Mutating a nanobody against a Streptomyces repeat protein

The target was a WD40/YVTN/BNR-like repeat-containing protein from Streptomyces.

Target sequence: MEDPLPRRHHRLPRPEEDPDLLLATTEAGVAKSTDGGQKFGDGSGQVLAFLSWPKEDALYGFDLAGGLHRSTDNGATWKKTGTVPGGQPQALTAVDANHILAATQNGVYESRDGGKTFTERLPISAGESH

Starting nanobody, numbered sequentially rather than by an antibody scheme: QVQLAETGGGLVQPGGARTLSCAASESIFRFNRMGWYRQAPGKPRELVAEIDDDGFINYGDSLKGRFTISRDNAANTVNLQMNNLAPEDTALYYCNAYRADILRAYDYWGQGTQVTVSS

This is the structural model for those sequences.
């Protein structure tokens, strides 16, 4: 009776500077395409569930255990920069290199220091239309 | 069977200090984010402190630097040092362990240990 666990195939083009460069999340790690998504390499390295790449120098990934990771080389390597409280990760939005919002099972958390510390935002009511 | 065991609770005077300890099996301890939550009567459960398996730490917003979390890898324990305790710190303190992979999440809770700060 268990629902299937989510499969993380999130494809994410690099903003503005290389439309042929895309990243995808896979169960084996982050995979890269350099031909506009025609082919992806094998996933490798850090397994991430969510990616957010709002700007060239602000590529973030959120792993299933709550770890927050950053890449400065277009996803080739990742460095863990912090951990997000709140249990199971549900979404990630990086507004810029320092401003991160992370949705979790137990709340929405915000960082304004690039993921080093987090504060809890007010819980979103179940009745919110958005 | 209990997979997380809290110790160190009890009665303490205002301004006092206390260390809570959470023992876990090696398999839970080694791969999990470990932490402490608390729940005072009539209030929601809140994060006190957590430390993941790579040593990254979060503290709850209301603690003001009075509490310190650490891992003791030799003892397979996560310890919470609480200083300058006040009546508002009176609560049931729970140990938590969290881990996930691409197949599922695992979320373990202890039964809690009571800390009571009284005049």
């Amino acid at each position: 009776m268990e629902d299937p666990l989510p499969r993380r195939h999130h494809r994410l083009p690099r903003p503005e500077e290389d439309p042929d460069l895309l990243l995808a999340t896979t169960e084996a790690g982050v995979a890269k395409s350099t031909d506009g998504g025609q082919k992806f390499g094998d996933g490798s390295g850090q397994v991430l569930a969510f990616l957010s790449w709002p700007k060239e120098d602000a590529l973030y990934g959120f792993d299933l255990a709550g770890g927050l990771h950053r890449s400065t080389d277009n996803g080739a390597t990742w460095k863990k920069t912090g951990t997000v409280p709140g249990g199971q990760p549900q979404a990630l939005t990086a507004v810029d290199a320092n401003h991160i919002l992370a949705a979790t099972q137990n709340g929405v958390y915000e960082s304004r220091d690039g993921g080093k510390t987090f504060t809890e935002r007010l819980p979103i009511s179940a009745g919110e239309s958005h | 069977q209990v997979q997380l065991a809290e110790t160190g609770g009890g009665l303490v005077q205002p301004g006092g200090a206390r260390t809570l300890s959470c023992a876990a099996s090696e398999s839970i301890f080694r791969f999990n984010r470990m932490g402490w939550y608390r729940q005072a009567p009539g209030k929601p459960r809140e994060l006190v402190a957590e430390i993941d398996d790579d040593g990254f730490i979060n503290y709850g917003d209301s603690l003001k630097g009075r509490f310190t979390i650490s891992r003791d890898n030799a003892a397979n324990t996560v310890n919470l040092q609480m200083n300058n305790l006040a009546p508002e710190d009176t609560a049931l303190y729970y140990c938590n362990a969290y881990r996930a992979d691409i197949l599922r999440a695992y979320d373990y809770w202890g039964q809690g240990t009571q800390v009571t700060v009284s005049s």

All structures and binding outcomes here were computed predictions, and none was measured.

1. The first mutant carried N58→W and Y98→W, and the predicted verdict was an impaired binder. In the starting design, which served as the parent sequence, N58 in CDR2 hydrogen-bonded to the backbone of target T83 and lay against P85. Binder Y98 in CDR3 bonded to the backbone of target L64 and Q88. The mutant could not be placed reliably on the target. Either bulky tryptophan may have fitted poorly so close to the target's main chain, and neither was kept.

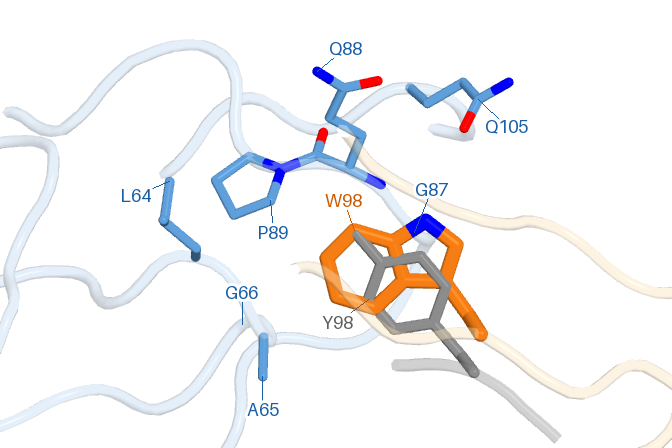
Y98→W near target L64, A65, G87 and Q88, with the old side chain gray, the new one orange and target residues blue. These views use one predicted model apiece and draw its polar contacts as dashes; only those that persist from model to model count as bonds in the text.

2. Together, F56→H, A100→L and R104→K reduced predicted affinity. Binder F56 in CDR2 had rested along the target strand from K80 to T83. In CDR3, A100 had sat against target L64, while R104 only grazed target E2 and L5. A more polar ring at 56 or extra bulk at 100 could have been responsible, but no dependable model emerged to distinguish them. The parent sequence stayed as it was.

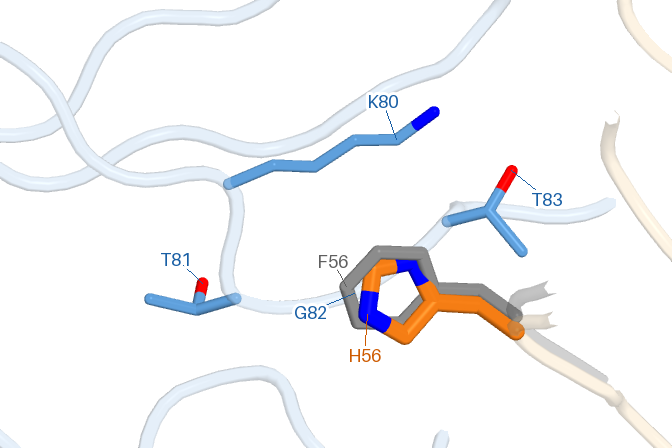
F56→H beside target K80 to T83, with the mutant laid onto the parent's pose.

3. The computed effect of D54→Y, Y98→H and R104→M on binding was negative. Binder D54 in CDR2 had formed a salt bridge with target K80, which an uncharged tyrosine could not reproduce. Histidine may also have been too short to reach the backbone groups that Y98 used. Both explanations were inferences, since the mutant's placement was uncertain, and all three mutations were dropped.

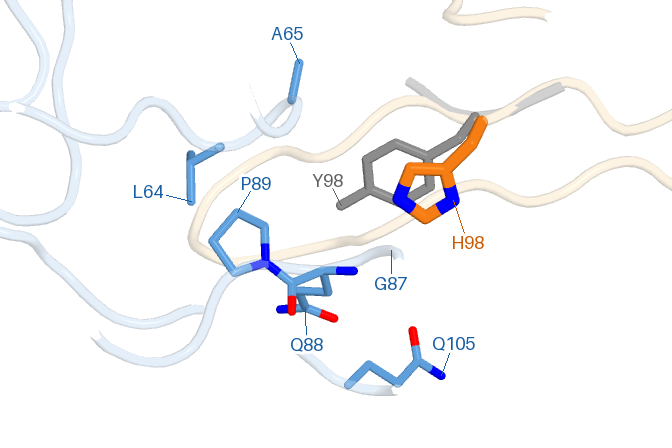
Y98→H superimposed on the parent's pose, near target L64, A65, G87 and Q88.

4. F56→M, Y98→E and R104→L were expected to leave the nanobody binding less tightly, and were discarded. They removed the aromatic rings that had lain against target K80 to T83 and against target A65 and G87. Glutamate also introduced a charge, which is costly to bury without a partner. With no trustworthy structure, the loss could not be assigned to any one mutation.

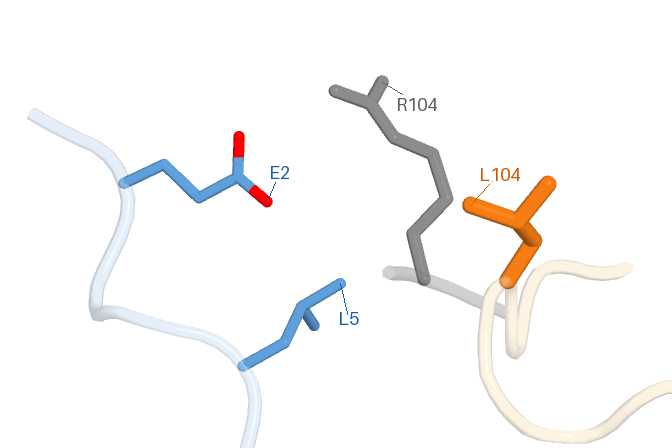
R104→L overlaid on the parent's pose, with target E2 and L5.

5. The pair F56→K and Y98→V was predicted to be unfavorable. Lysine would have brought a positive charge close to target K80 in place of a flat nonpolar ring, and valine had no hydroxyl to offer the target backbone. Repulsion was therefore plausible, although the new contacts could not be established. The parent sequence was retained.

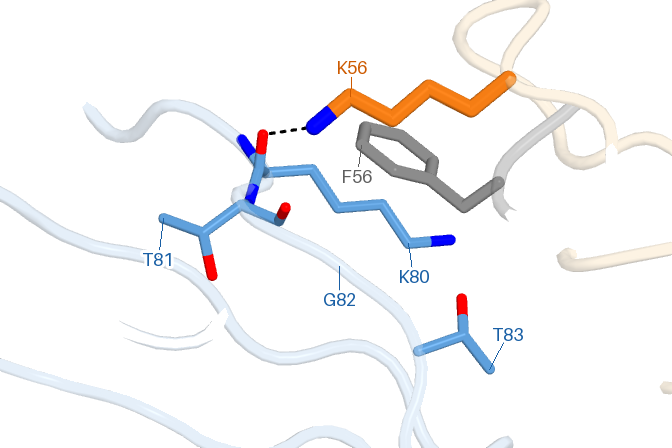
F56→K alongside target K80, T81, G82 and T83.

6. For the mutant with R33→K, D53→E and I102→R, the computed verdict was a weaker binder. R33 in CDR1 had hydrogen-bonded to the backbone of target V84, D53 in CDR2 had only brushed target K80, and I102 in CDR3 had leaned on target E27 and L64. The mutant had no reliable bound arrangement, and the old contacts offered no clear explanation. It was not carried forward.

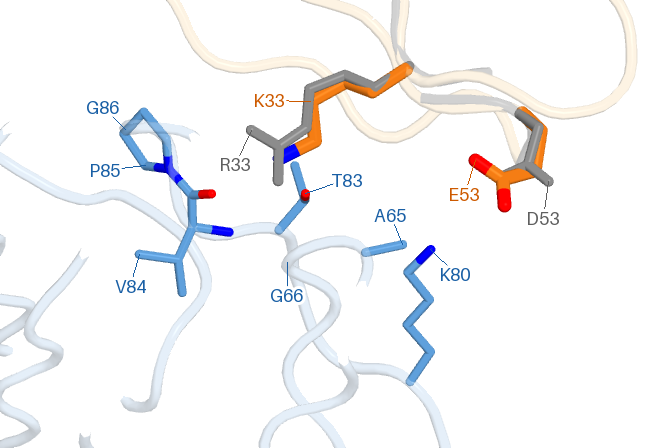
R33→K and D53→E laid onto the parent's pose, near target A65, K80, T83 and V84.

7. The D101→W mutation lowered modelled affinity and was rejected. Binder D101 in CDR3 had made only glancing contact with target L64, so there was little direct interaction to lose. The large indole may have crowded the site or altered the loop's shape, but the predicted complex was too uncertain to show either.

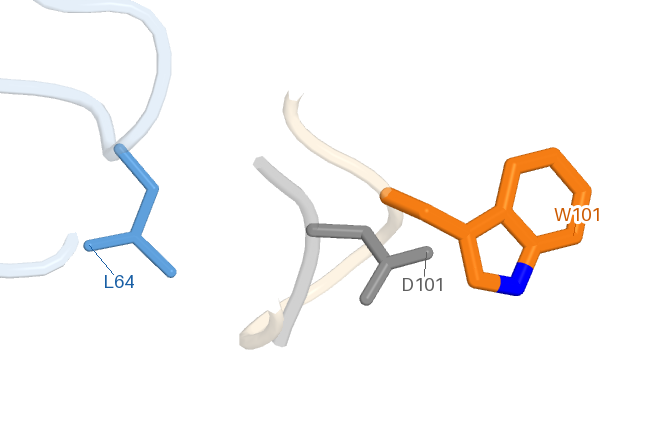
D101→W next to target L64.

8. The effect of Y98→I on predicted binding was positive. Isoleucine gave up tyrosine's hydrogen bonds to the backbone of target L64 and Q88 and its contact with A65, while still touching G87. Elsewhere, binder N32 and A100 settled against target A65, and binder L103 reached target E27. A smaller hydrophobic side chain may have let the surrounding loops sit closer, outweighing the lost bonds. This mutant became the parent sequence.

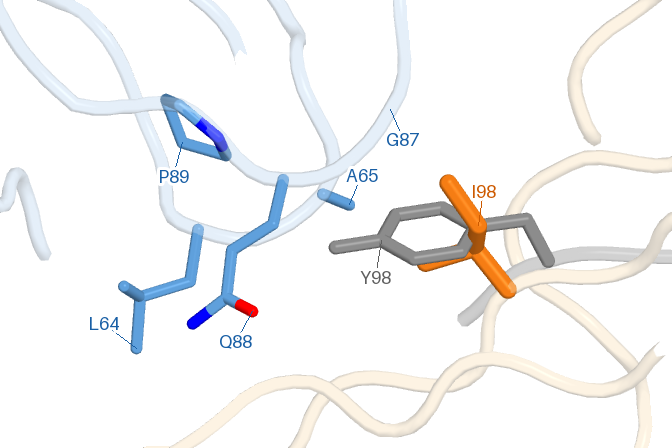
Y98→I among target L64, A65, G87, Q88 and P89.

9. D53→E with I102→R was predicted to leave the nanobody binding more tightly, and both entered the parent sequence. Binder I102 had by then only skimmed target E27, V47 and L64, whereas arginine lay against E27 and formed a salt bridge with it. Binder L103 gained contacts with target T26, V47 and A49, although D52 lost its contact with target T83. Binder E53 made no lasting contact, so the charge pair was the likelier contributor, though it was not tested alone. Both mutations had appeared in mutant 6, alongside K33 and Y98, which suggested that context mattered.

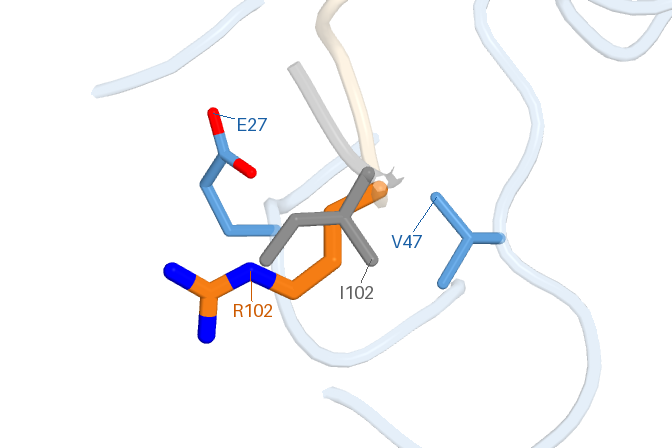
I102→R with target E27 and V47.

10. The combination of R30→S, R33→K and I57→K was computed to be favorable, and it became the parent sequence. Binder positions 30 and 57 had no persistent target contact before or after. K33 kept arginine's hydrogen bonds to the backbone of target A65 and V84, and also touched and hydrogen-bonded to T83. Binder D52 regained target T83, I98 met target A65, and D61 bonded to the backbone of target E120. In exchange, binder R102 no longer lay against target E27, though it bonded to that residue's backbone, and L103 lost target T26 and V47. The shorter lysine may have suited the space beside T83, but this mutant did not isolate its effect.

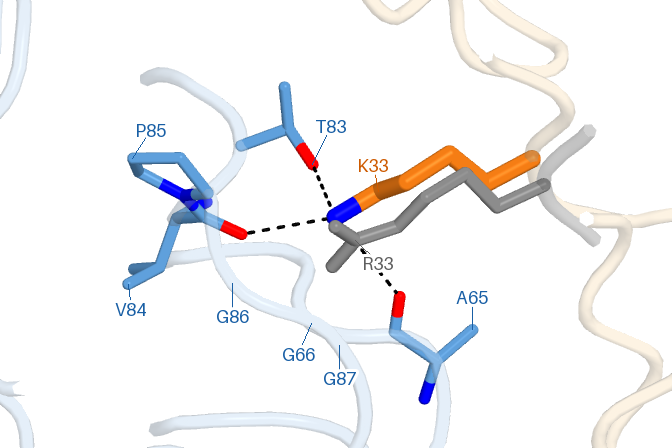
R33→K near target A65, T83, V84 and P85.

11. With E50→V, N58→M and R102→L, the predicted verdict was a severely impaired binder. Valine still touched target P85, and methionine spread across target V84, P85, Y109, F118 and T119. However, the hydrogen bonds from N58 and R102 to the backbone of target T83 and E27, respectively, disappeared. The nanobody shifted, and its K33, L103 and A105 lost their close fit to target T83, E27 and Q88. Broader hydrophobic contact apparently could not replace the polar groups that had helped position the binder. None of the mutations was kept.

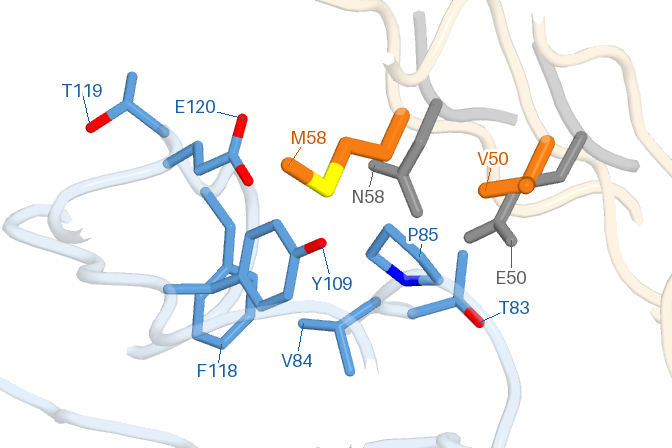
N58→M and E50→V with target T83, V84, P85, Y109, F118 and T119.

12. The F56→N and L103→K mutations sharply reduced predicted affinity and were discarded. Binder F56 had covered target K80 to T83, and L103 had rested on target E27. Lysine near that glutamate might have formed a charge pair, but no credible complex was obtained to show one. Losing the broad ring to a small polar amide was a plausible cause, though not separable from the change at 103.

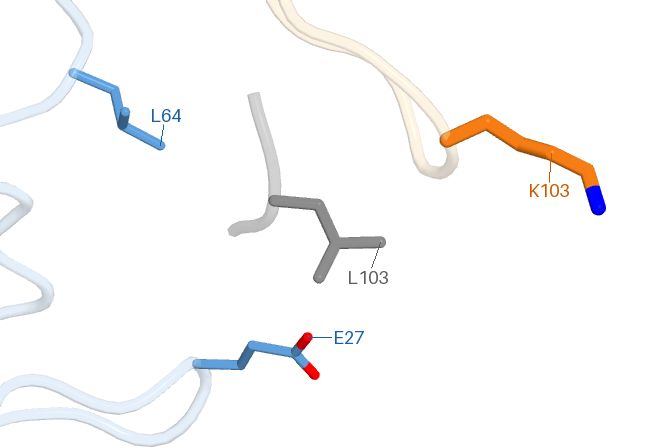
L103→K superimposed on the parent's pose, beside target E27 and L64.

13. The modelled effect of F56→L was strongly negative, so phenylalanine stayed. The mutant could not be positioned with any certainty, even though leucine preserved the hydrophobic character of the site. Because this mutation came alone, it suggested that the target strand from K80 to T83 needed the ring's shape as well. Target G82, having no side chain, probably offered a flat surface that suited an aromatic face.

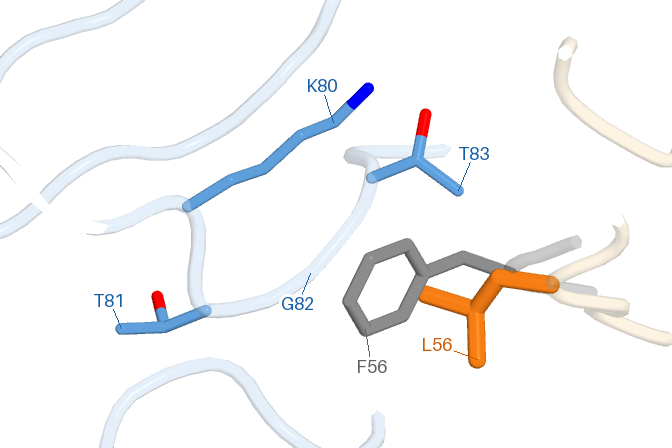
F56→L overlaid on the parent's pose, along target K80 to T83.

14. K33→R and A105→G were expected to loosen binding. Arginine bonded to the backbone of target A65, G66 and V84 but lacked lysine's hold on T83. In CDR3, A105 had touched target Q88 and made a backbone hydrogen bond to it, whereas glycine only grazed target E2 and L64, perhaps because the loop became more flexible. Binder D52 and I98 lost contact with target T83 and A65. Gains by binder R102 and L103 around target T26 and E27 apparently did not compensate, and the parent sequence stood.

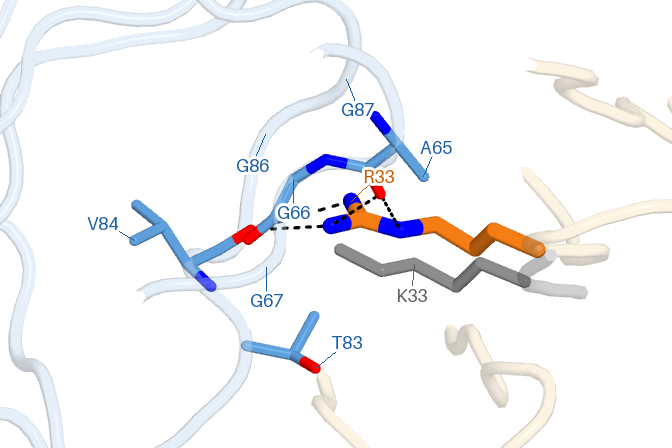
K33→R among target A65, G66, T83 and V84.

15. D52→L with D101→V was predicted to be highly unfavorable, and neither was adopted. Binder D52 in CDR2 had formed a salt bridge with target K80 and touched T83, while D101 had scarcely reached target L64. Loss of the salt bridge seemed the likelier cause, but there was no dependable pose, and mutant 7 had shown that changing position 101 alone could also be costly.

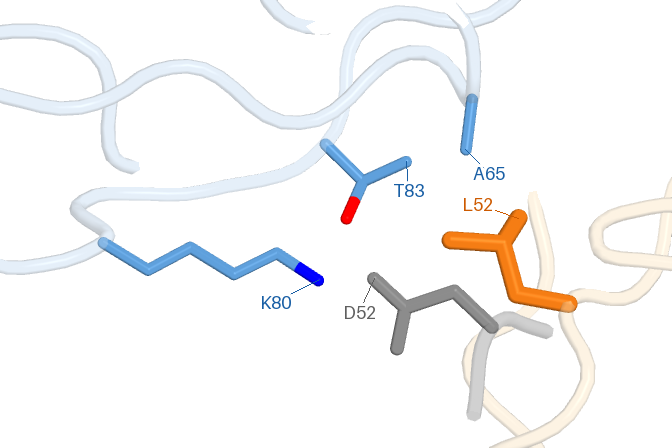
D52→L near target A65, K80 and T83.

16. For N32→Q with F56→M, the computed verdict was a much poorer binder. Glutamine in CDR1 preserved the contact with target A65. Methionine still lay along target K80, T81 and G82 but missed T83. Binder K33 also lost its close fit to T83, and A100 lost target A65. A flexible chain may have supported this region less well than the ring, although N32→Q could have contributed. Both were rejected.

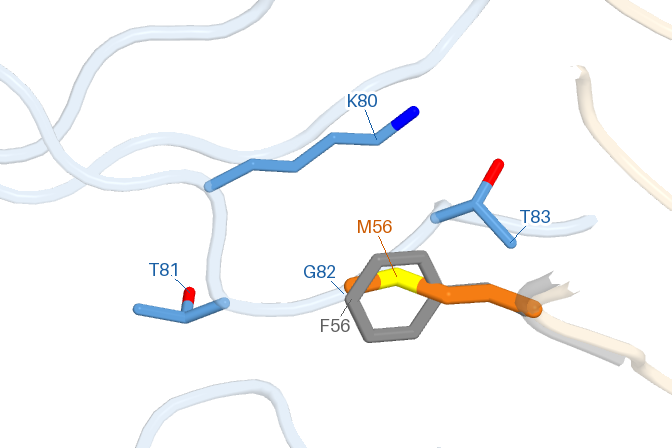
F56→M beside target K80, T81, G82 and T83.

The best design overall was mutant 10, which carried R30→S, R33→K, D53→E, I57→K, Y98→I and I102→R. It was predicted to bind far better than the starting nanobody, with moderate confidence in its modelled interface.

Final sequence: QVQLAETGGGLVQPGGARTLSCAASESIFSFNKMGWYRQAPGKPRELVAEIDEDGFKNYGDSLKGRFTISRDNAANTVNLQMNNLAPEDTALYYCNAIRADRLRAYDYWGQGTQVTVSS

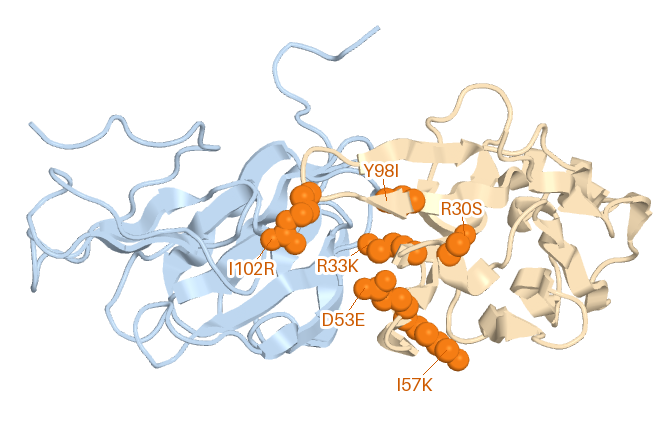
The whole final complex, with the target pale blue, the binder pale orange and side chains that differ from the start as orange spheres.

The predictions favored a binder that held the target stretch from K80 to P85 with phenylalanine at 56, aspartates at 52 and 54 facing target K80, and hydrogen-bonding side chains at 33 and 58, best represented by lysine and asparagine beside target T83. In CDR3, they favored isoleucine at 98 against target A65 and G87, alanines at 100 and 105 near target L64 and Q88, and arginine at 102 with leucine at 103 beside target E27. The preferences at 56 and 98 were supported by single mutations, while the others were inferred from combinations and contacts. The predictions argued against replacing the F56 ring, putting tryptophan at 101, or trading the charged and hydrogen-bonding residues at 52, 54, 58 and 102 for hydrophobic bulk.